# Shaping a nanobody against a PadR domain

A phenylalanine near the target's C-terminus is the landmark of this site, ringed by side chains from the starting nanobody's loops and framework. The target is a transcription regulator PadR N-terminal domain-containing protein from an Acidobacteriota bacterium. All structures here are modelled, so read every effect on binding as a prediction rather than a measurement.

Target sequence: MCKIERVPAPHRIPTLPPKEALILDLLVREPALYGLQLVAASKGRLKRGTVYVTLGRMEEKGYISSRLEDAPPEAGGLPRRIYEPTAFGRRVLDAWTHVARRLSPEFAR

Starting nanobody: QLQLVESGGGLVQAGGSMRLSCAASRNTDFNLVGWHRQAPGKQRELVAKILLSTPDYADSVKGRFTISRDNTKNTVYLQMNSLKVEDTAVYYCAALDPQPLYVYWGQGTQVTVSS

Co-folded model of the target and the binder:
């Protein structure tokens, strides 16, 4: 089976799907959250069953980074993955938020 | 085909309260949702919006109106307190679809504030 070679597009803008934008916004407001905290903060927009796939894609894109951290002793001390926004992720969020406001004059004041 | 349906409007006395609801016909992942209103003879104006996690309000309603959403019910709310005759209008909910870049509108619900 031949390996698929990626050829970079000559002009590409970073994508920011709605759930990734939400995750970035949550992490910019409160960094160092684990996945279930993001689910809880999302008020029903993120689901436990799919949030880690979304987080994985965002890490691959360089929007967020993560590290393993031990839980408090009362939670058994088991490792959990803590997420934070990257500088690039912050810039992508700012750019796409700005575009959304500019291209939606109905929501401008 | 996505539909936004407002409910909760009606007649209320000045100083009273009313809660509007806007239900989406399917589960959608909107980052920008809001309420607009149009009073007789006036242009439609933005009343309140949520962009991601951040609500924002027109100056005329700050402190009196609260926008919220419950995505488990695909519903956006507008809690309106301390209502004034000037709040009389048809209220429309709206949501921005990012692809294609398109604004969906509800059909509107009348709110009438009597003195």
């Amino acid at each position: 089976m031949c390996k698929i070679e990626r050829v970079p597009a000559p002009h590409r803008i970073p994508t920011l799907p709605p759930k990734e934008a939400l995750i970035l916004d949550l992490l910019v407001r409160e960094p160092a959250l684990y996945g279930l905290q993001l689910v809880a903060a999302s008020k029903g927009r993120l689901k436990r069953g799919t949030v880690y796939v979304t987080l994985g894609r965002m890490e691959e894109k360089g929007y967020i980074s993560s590290r393993l951290e031990d839980a408090p002793p009362e939670a058994g001390g088991l490792p959990r993955r803590i997420y934070e926004p990257t500088a690039f992720g912050r810039r992508v969020l700012d750019a796409w938020t700005h575009v959304a406001r500019r291209l939606s004059p109905e929501f401008a004041r | 085909q996505l539909q936004l349906v407002e409910s909760g409007g009606g007649l209320v006395q000045a100083g009273g309260s009313m809660r509007l609801s806007c239900a989406a016909s399917r589960n959608t992942d909107f980052n920008l949702v809001g309420w607009h209103r149009q009073a007789p003879g006036k242009q439609r104006e933005l009343v309140a919006k949520i962009l991601l996690s951040t609500p924002d309000y027109a100056d005329s309603v700050k402190g009196r109106f609260t926008i919220s959403r419950d995505n488990t019910k695909n519903t956006v709310y507008l809690q309106m307190n301390s209502l004034k005759v000037e709040d009389t209008a048809v209220y429309y909910c709206a949501a921005l679809d990012p692809q294609p870049l398109y604004v969906y509108w509800g059909q509107g619900t009348q709110v009438t504030v009597s003195s």

Numbering runs sequentially along each chain, not by an antibody scheme. Mutations are always in the binder, and each mutant is compared with the parent sequence, the best design so far.

## A94K

Modelled with the target, the A94K mutant appears to be a weaker binder. Ala94 in CDR3 rests against target Phe107, whereas the lysine mutant has no reliable placement. A long, charged side chain may be hard to fit in these surroundings.

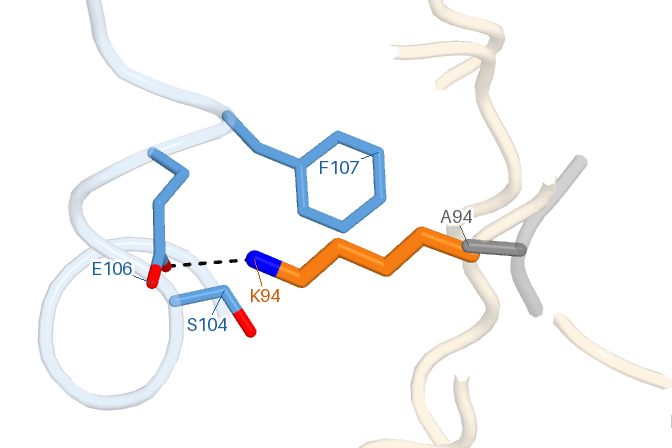
A94K, with the old side chain in gray, the new one in orange, and target Ser104, Glu106 and Phe107 in blue. Here and below, any dashes link polar atoms that lie close in one sampled model; the text counts only contacts that most of the models share.

## P55T, A94K, P98I and V103T

The predicted affinity conferred by P55T, A94K, P98I and V103T exceeds that of the parent sequence. Lys94 now forms a salt bridge with target Glu106, and Ile98 meets target Trp96, where proline only grazed target Pro18. Thr103 gives up valine's contacts with target Glu106 and Phe107, while position 55 has no lasting contact either way.

Lysine's effect thus seems to depend on its neighbours, although no single mutation can take the credit. All four carry forward.

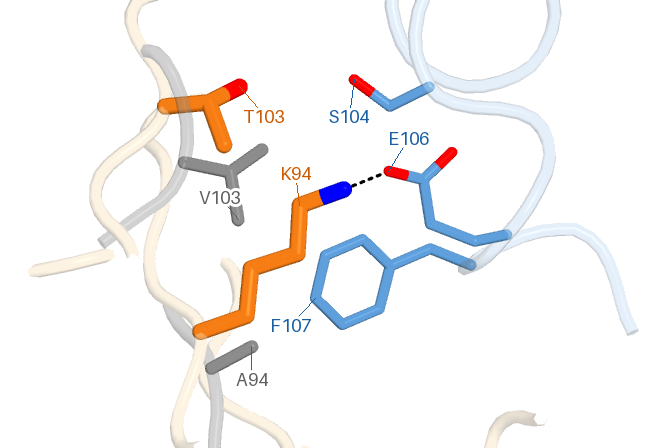
A94K and V103T beside target Ser104, Glu106 and Phe107.

## I50W

Introducing I50W is expected to lower binding sharply. Ile50 in CDR2 only brushes target Arg45, and the mutant cannot be placed with confidence. So slight a contact explains little, but the bulky indole may distort the loop.

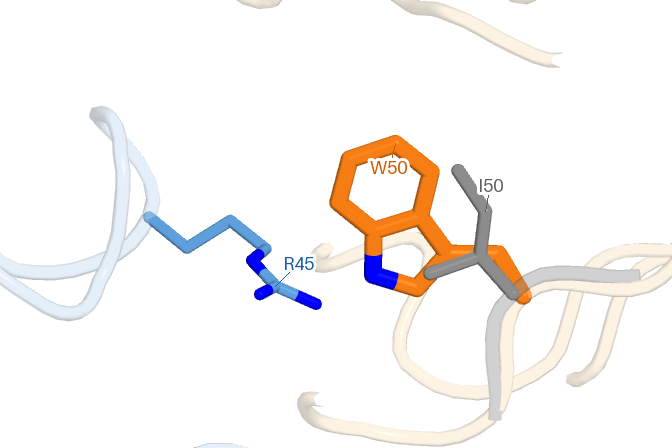
I50W laid onto the parent's pose, near target Arg45.

## G34A, L52Y, S53Y and D97I

For predicted binding, G34A, L52Y, S53Y and D97I are together highly detrimental. In the parent, Leu52 lies against target Ala21 and Asp25, and Ser53 hydrogen-bonds to target Asp25 and Arg29. Asp97 touches target Pro18, while Gly34 has no stable partner. No convincing complex emerges for the mutant, perhaps because two tyrosines crowd a closely fitted CDR2.

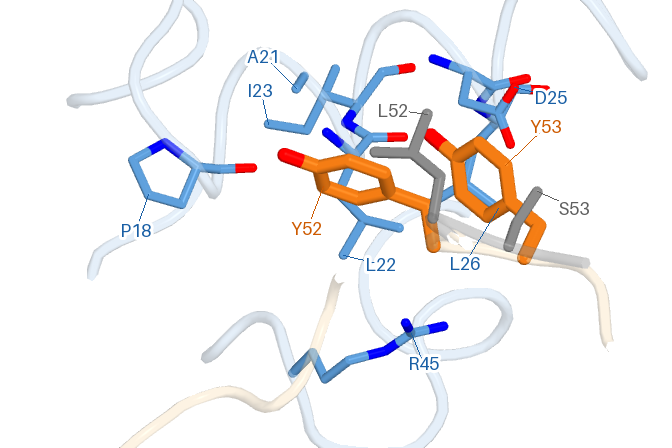
L52Y and S53Y laid onto the parent's pose, near target Ala21, Asp25, Leu26 and Arg45.

## D29S

Relative to the parent sequence, D29S is predicted to bind worse. Asp29 in CDR1 forms a salt bridge with target Lys19, which neutral serine cannot replace. The binder shifts, and its Asn31 loses hold of target Pro18, suggesting that the charge pair helps position the loop.

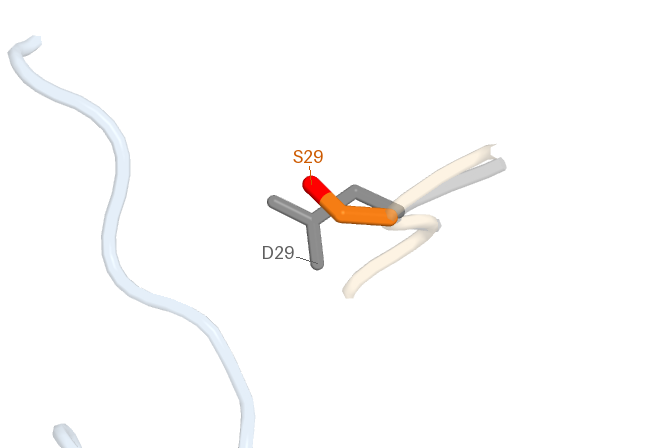
D29S, with the old binder laid onto the new pose and no target residue close enough to draw.

## D29Y

The modelled D29Y mutant looks like a far weaker binder. Tyrosine also removes the charge facing target Lys19, and this time the binding arrangement is uncertain. Added bulk plausibly compounds the loss.

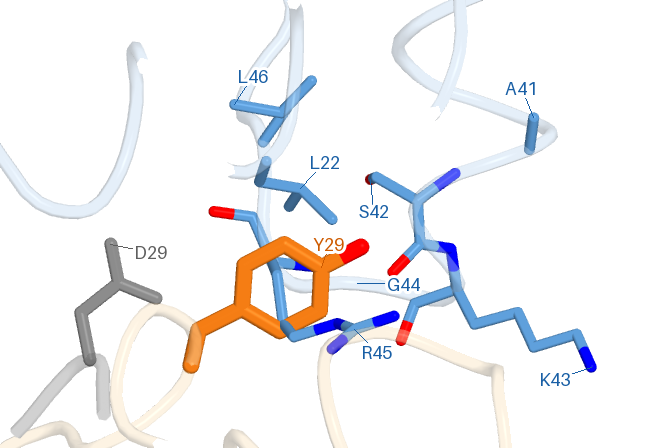
D29Y laid onto the parent's pose, near target Leu22, Lys43, Gly44 and Arg45.

## L32T and D97M

The computed affinity with L32T and D97M trails far behind that of the parent sequence. Thr32 still touches target Phe107, though threonine offers less nonpolar surface than leucine. Met97 loses aspartate's contact with target Pro18, and binder Asn31 loses its hydrogen bond to that proline's backbone. Either mutation could be responsible.

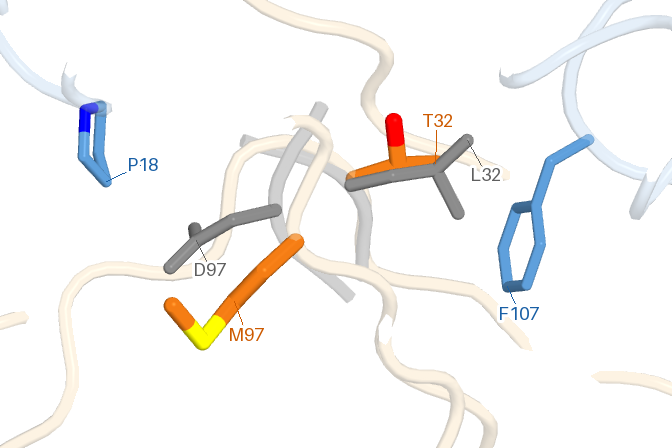
L32T and D97M with target Pro18 and Phe107.

## D29E, L32Y, L52W and S53G

Introducing D29E, L32Y, L52W and S53G is predicted to reduce binding greatly. The mutant's placement is unreliable, so we reason from the parent. Glycine removes the hydroxyl serving target Asp25 and Arg29, and large aromatics replace the leucines against target Phe107 and Ala21. Glutamate keeps the charge at position 29, but its own effect cannot be separated.

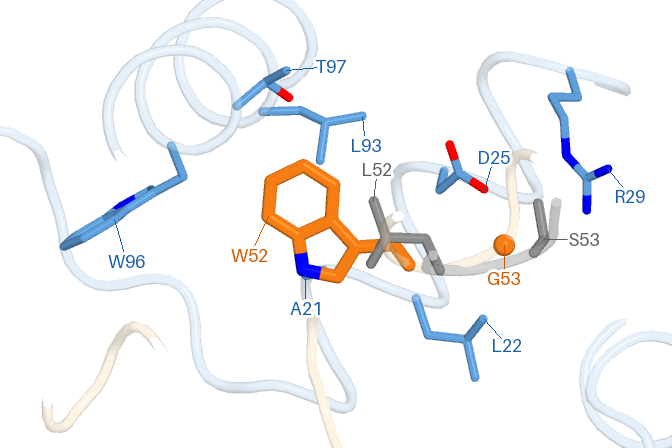
L52W and S53G with target Ala21, Asp25, Arg29 and Trp96.

## L32G, V33P, K49Q and I50M

For modelled binding, L32G, V33P, K49Q and I50M are a very damaging combination, leaving no well-defined complex. Two parent contacts with target Phe107 are at stake: packing by Leu32 and a hydrogen bond from Lys49 to its backbone. Val33 and Ile50 contribute little directly, but adjacent glycine and proline may also disturb the binder's fold.

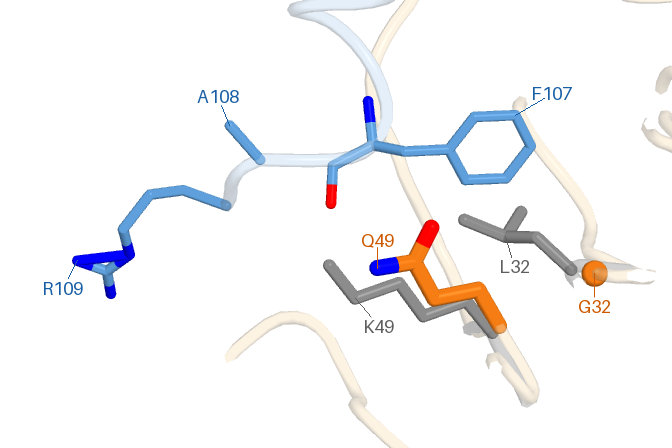
K49Q and L32G laid onto the parent's pose, beside target Phe107, Ala108 and Arg109.

## D29G, L52N, I98L and L101Y

Compared with the parent sequence, the mutant with D29G, L52N, I98L and L101Y is expected to bind far worse. Glycine cannot pair with target Lys19. Three nonpolar contacts also change: Leu52 on target Ala21, Ile98 on target Trp96, and Leu101 on target Ala100 and Leu103. Without a trustworthy mutant structure, the blame cannot be divided.

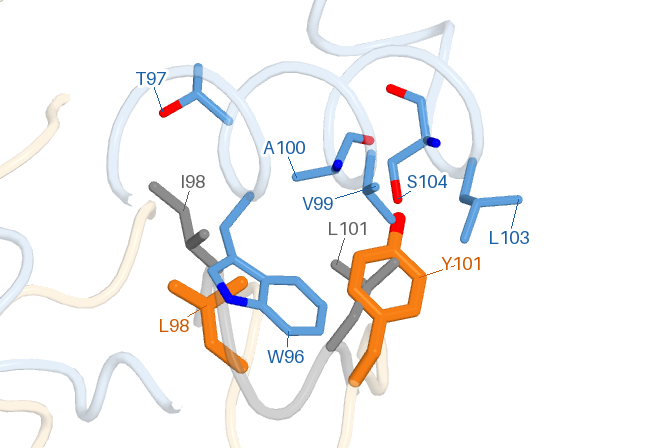
I98L and L101Y laid onto the parent's pose, near target Trp96, Ala100 and Leu103.

## N31F and T54S

In the modelled complex, the mutant with N31F and T54S is seemingly a stronger binder. Asn31 hydrogen-bonds to the backbone of target Pro18. With a shift in pose, Phe31 instead nestles among target Ala21, Trp96, Thr97 and Ala100, a largely nonpolar patch suited to an aromatic ring. Ser54 sits more loosely against target Arg29 than threonine does.

Burying the ring is a plausible explanation, though neither mutation is tested alone. Both join the parent sequence.

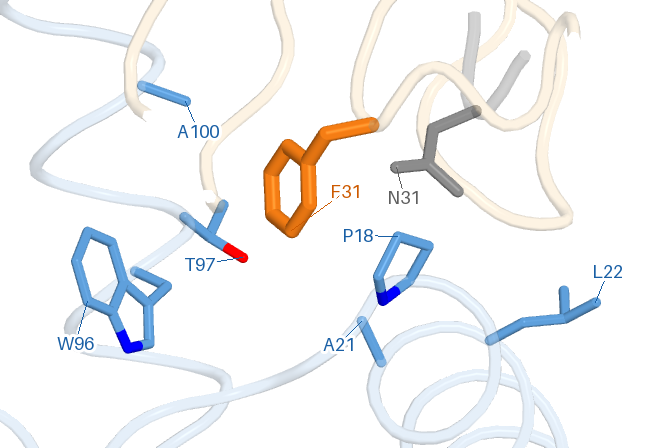
N31F among target Pro18, Ala21, Trp96, Thr97 and Ala100.

## F30E

The predicted affinity conferred by F30E falls far below that of the parent sequence. Phe30 only skims target Arg45, yet the mutant finds no dependable orientation. Contacts do not explain this, but the ring may support CDR1 from within.

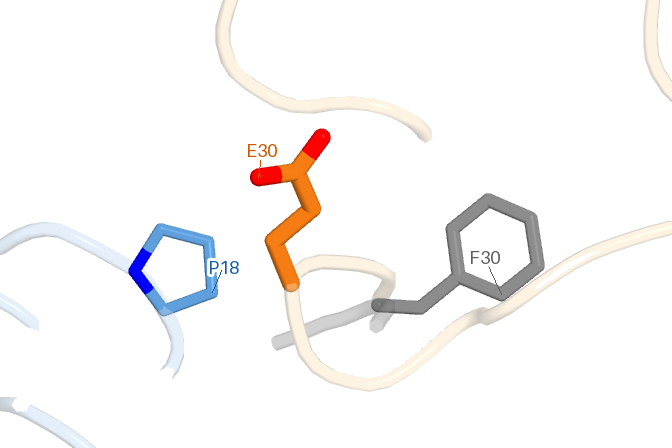
F30E with target Pro18.

## K94A, Q99G, L101T and T103V

Introducing K94A, Q99G, L101T and T103V is expected to weaken binding severely. Ala94 still touches target Phe107 but loses the salt bridge to target Glu106, and Gly99 abandons target Thr15 and Leu16. Thr101 trades target Val99 and Leu103 for Ala9, while Val103 makes only glancing contacts. Several CDR3 losses probably add up.

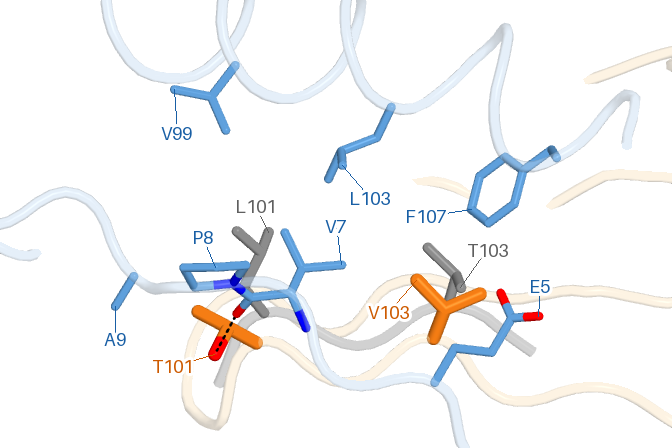
L101T and T103V with target Glu5, Ala9, Val99, Leu103 and Phe107.

## Y104M

For predicted binding, Y104M is beneficial. Neither tyrosine nor methionine at this CDR3 position holds a consistent contact with the target, so the interface offers no direct explanation. Met104 carries forward.

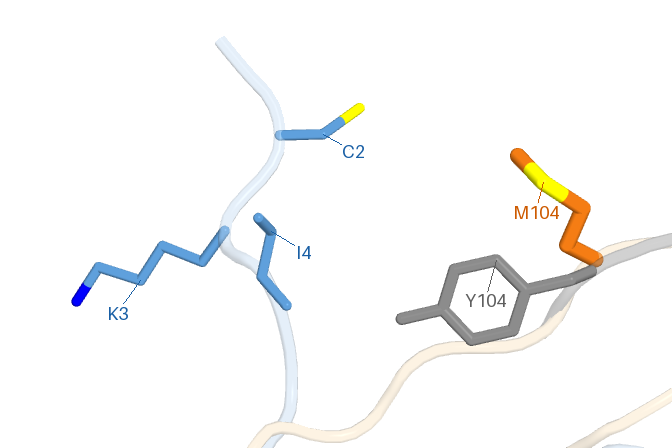
Y104M with target Cys2, Lys3 and Ile4.

## F30Q

Relative to the parent sequence, F30Q is predicted to bind much worse. Gln30 touches target Thr15 and Trp96 and hydrogen-bonds to the backbone of target Leu16, but the binder sits in a different pose. As with glutamate, a polar replacement may deprive CDR1 of its hydrophobic support.

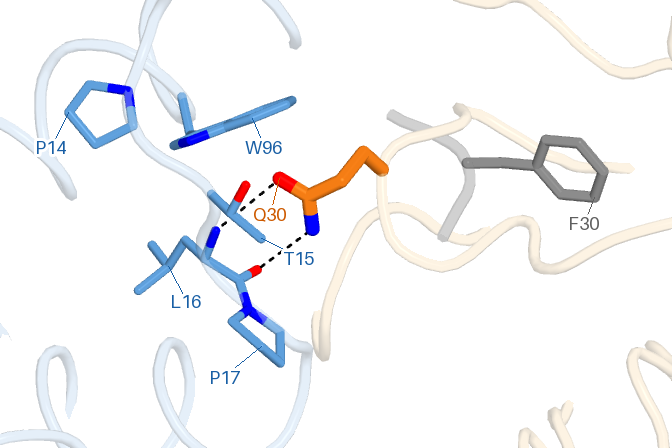
F30Q, with the old binder laid onto the new pose, near target Thr15, Leu16 and Trp96.

## F31N, S53T, K94A and Q99G

Modelled with the target, the mutant with F31N, S53T, K94A and Q99G seems a far weaker binder. Asn31 leaves the nonpolar patch for hydrogen bonds to target Pro18 and Arg45. Thr53 keeps hydrogen bonds to target Asp25 and Arg29 but loses target Leu26. Ala94 again forfeits the salt bridge, and Gly99 loses target Thr15 through Pro17. The regained polar contacts apparently cannot compensate.

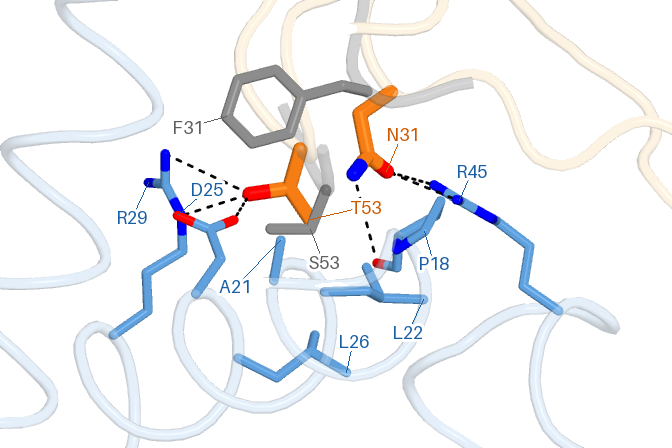
S53T and F31N with target Pro18, Ala21, Asp25, Arg29 and Arg45.

## What this target wants

The best design overall carries N31F, T54S, P55T, A94K, P98I, V103T and Y104M. It is predicted to bind far better than the starting nanobody, with moderate confidence in the modelled interface.

Final sequence: QLQLVESGGGLVQAGGSMRLSCAASRNTDFFLVGWHRQAPGKQRELVAKILLSSTDYADSVKGRFTISRDNTKNTVYLQMNSLKVEDTAVYYCKALDIQPLYTMWGQGTQVTVSS

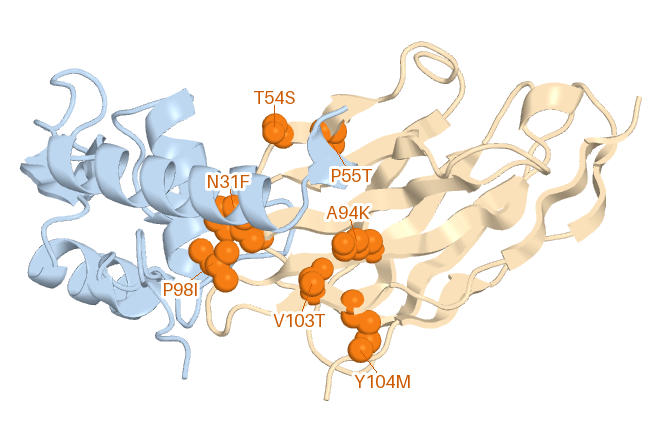
The final complex, with the target in pale blue, the binder in pale orange, and side chains that differ from the start as orange spheres.

The predictions favor enclosing target Phe107 with binder Leu32, His36, Leu46 and Lys49. They also favor nonpolar side chains along the target's helices: an aromatic at binder position 31 and isoleucine at 98 against target Trp96, with leucines at 52 and 101 against target Ala21 and Leu103, respectively.

Around these, the favored polar partners are binder Asp29 for target Lys19, a small Ser53 for target Asp25 and Arg29, and Gln99 along target Thr15 through Pro17. Binder Lys94 suits target Glu106 when its companion mutations are present, but is disfavored alone. Met104 is favored for reasons the contacts do not reveal.

The predictions argue against removing the charge at binder position 29, making Phe30 polar, or placing tryptophan at 50. Bulky aromatics at 52 and 53 also look unfavorable, though that evidence comes only from combined mutations.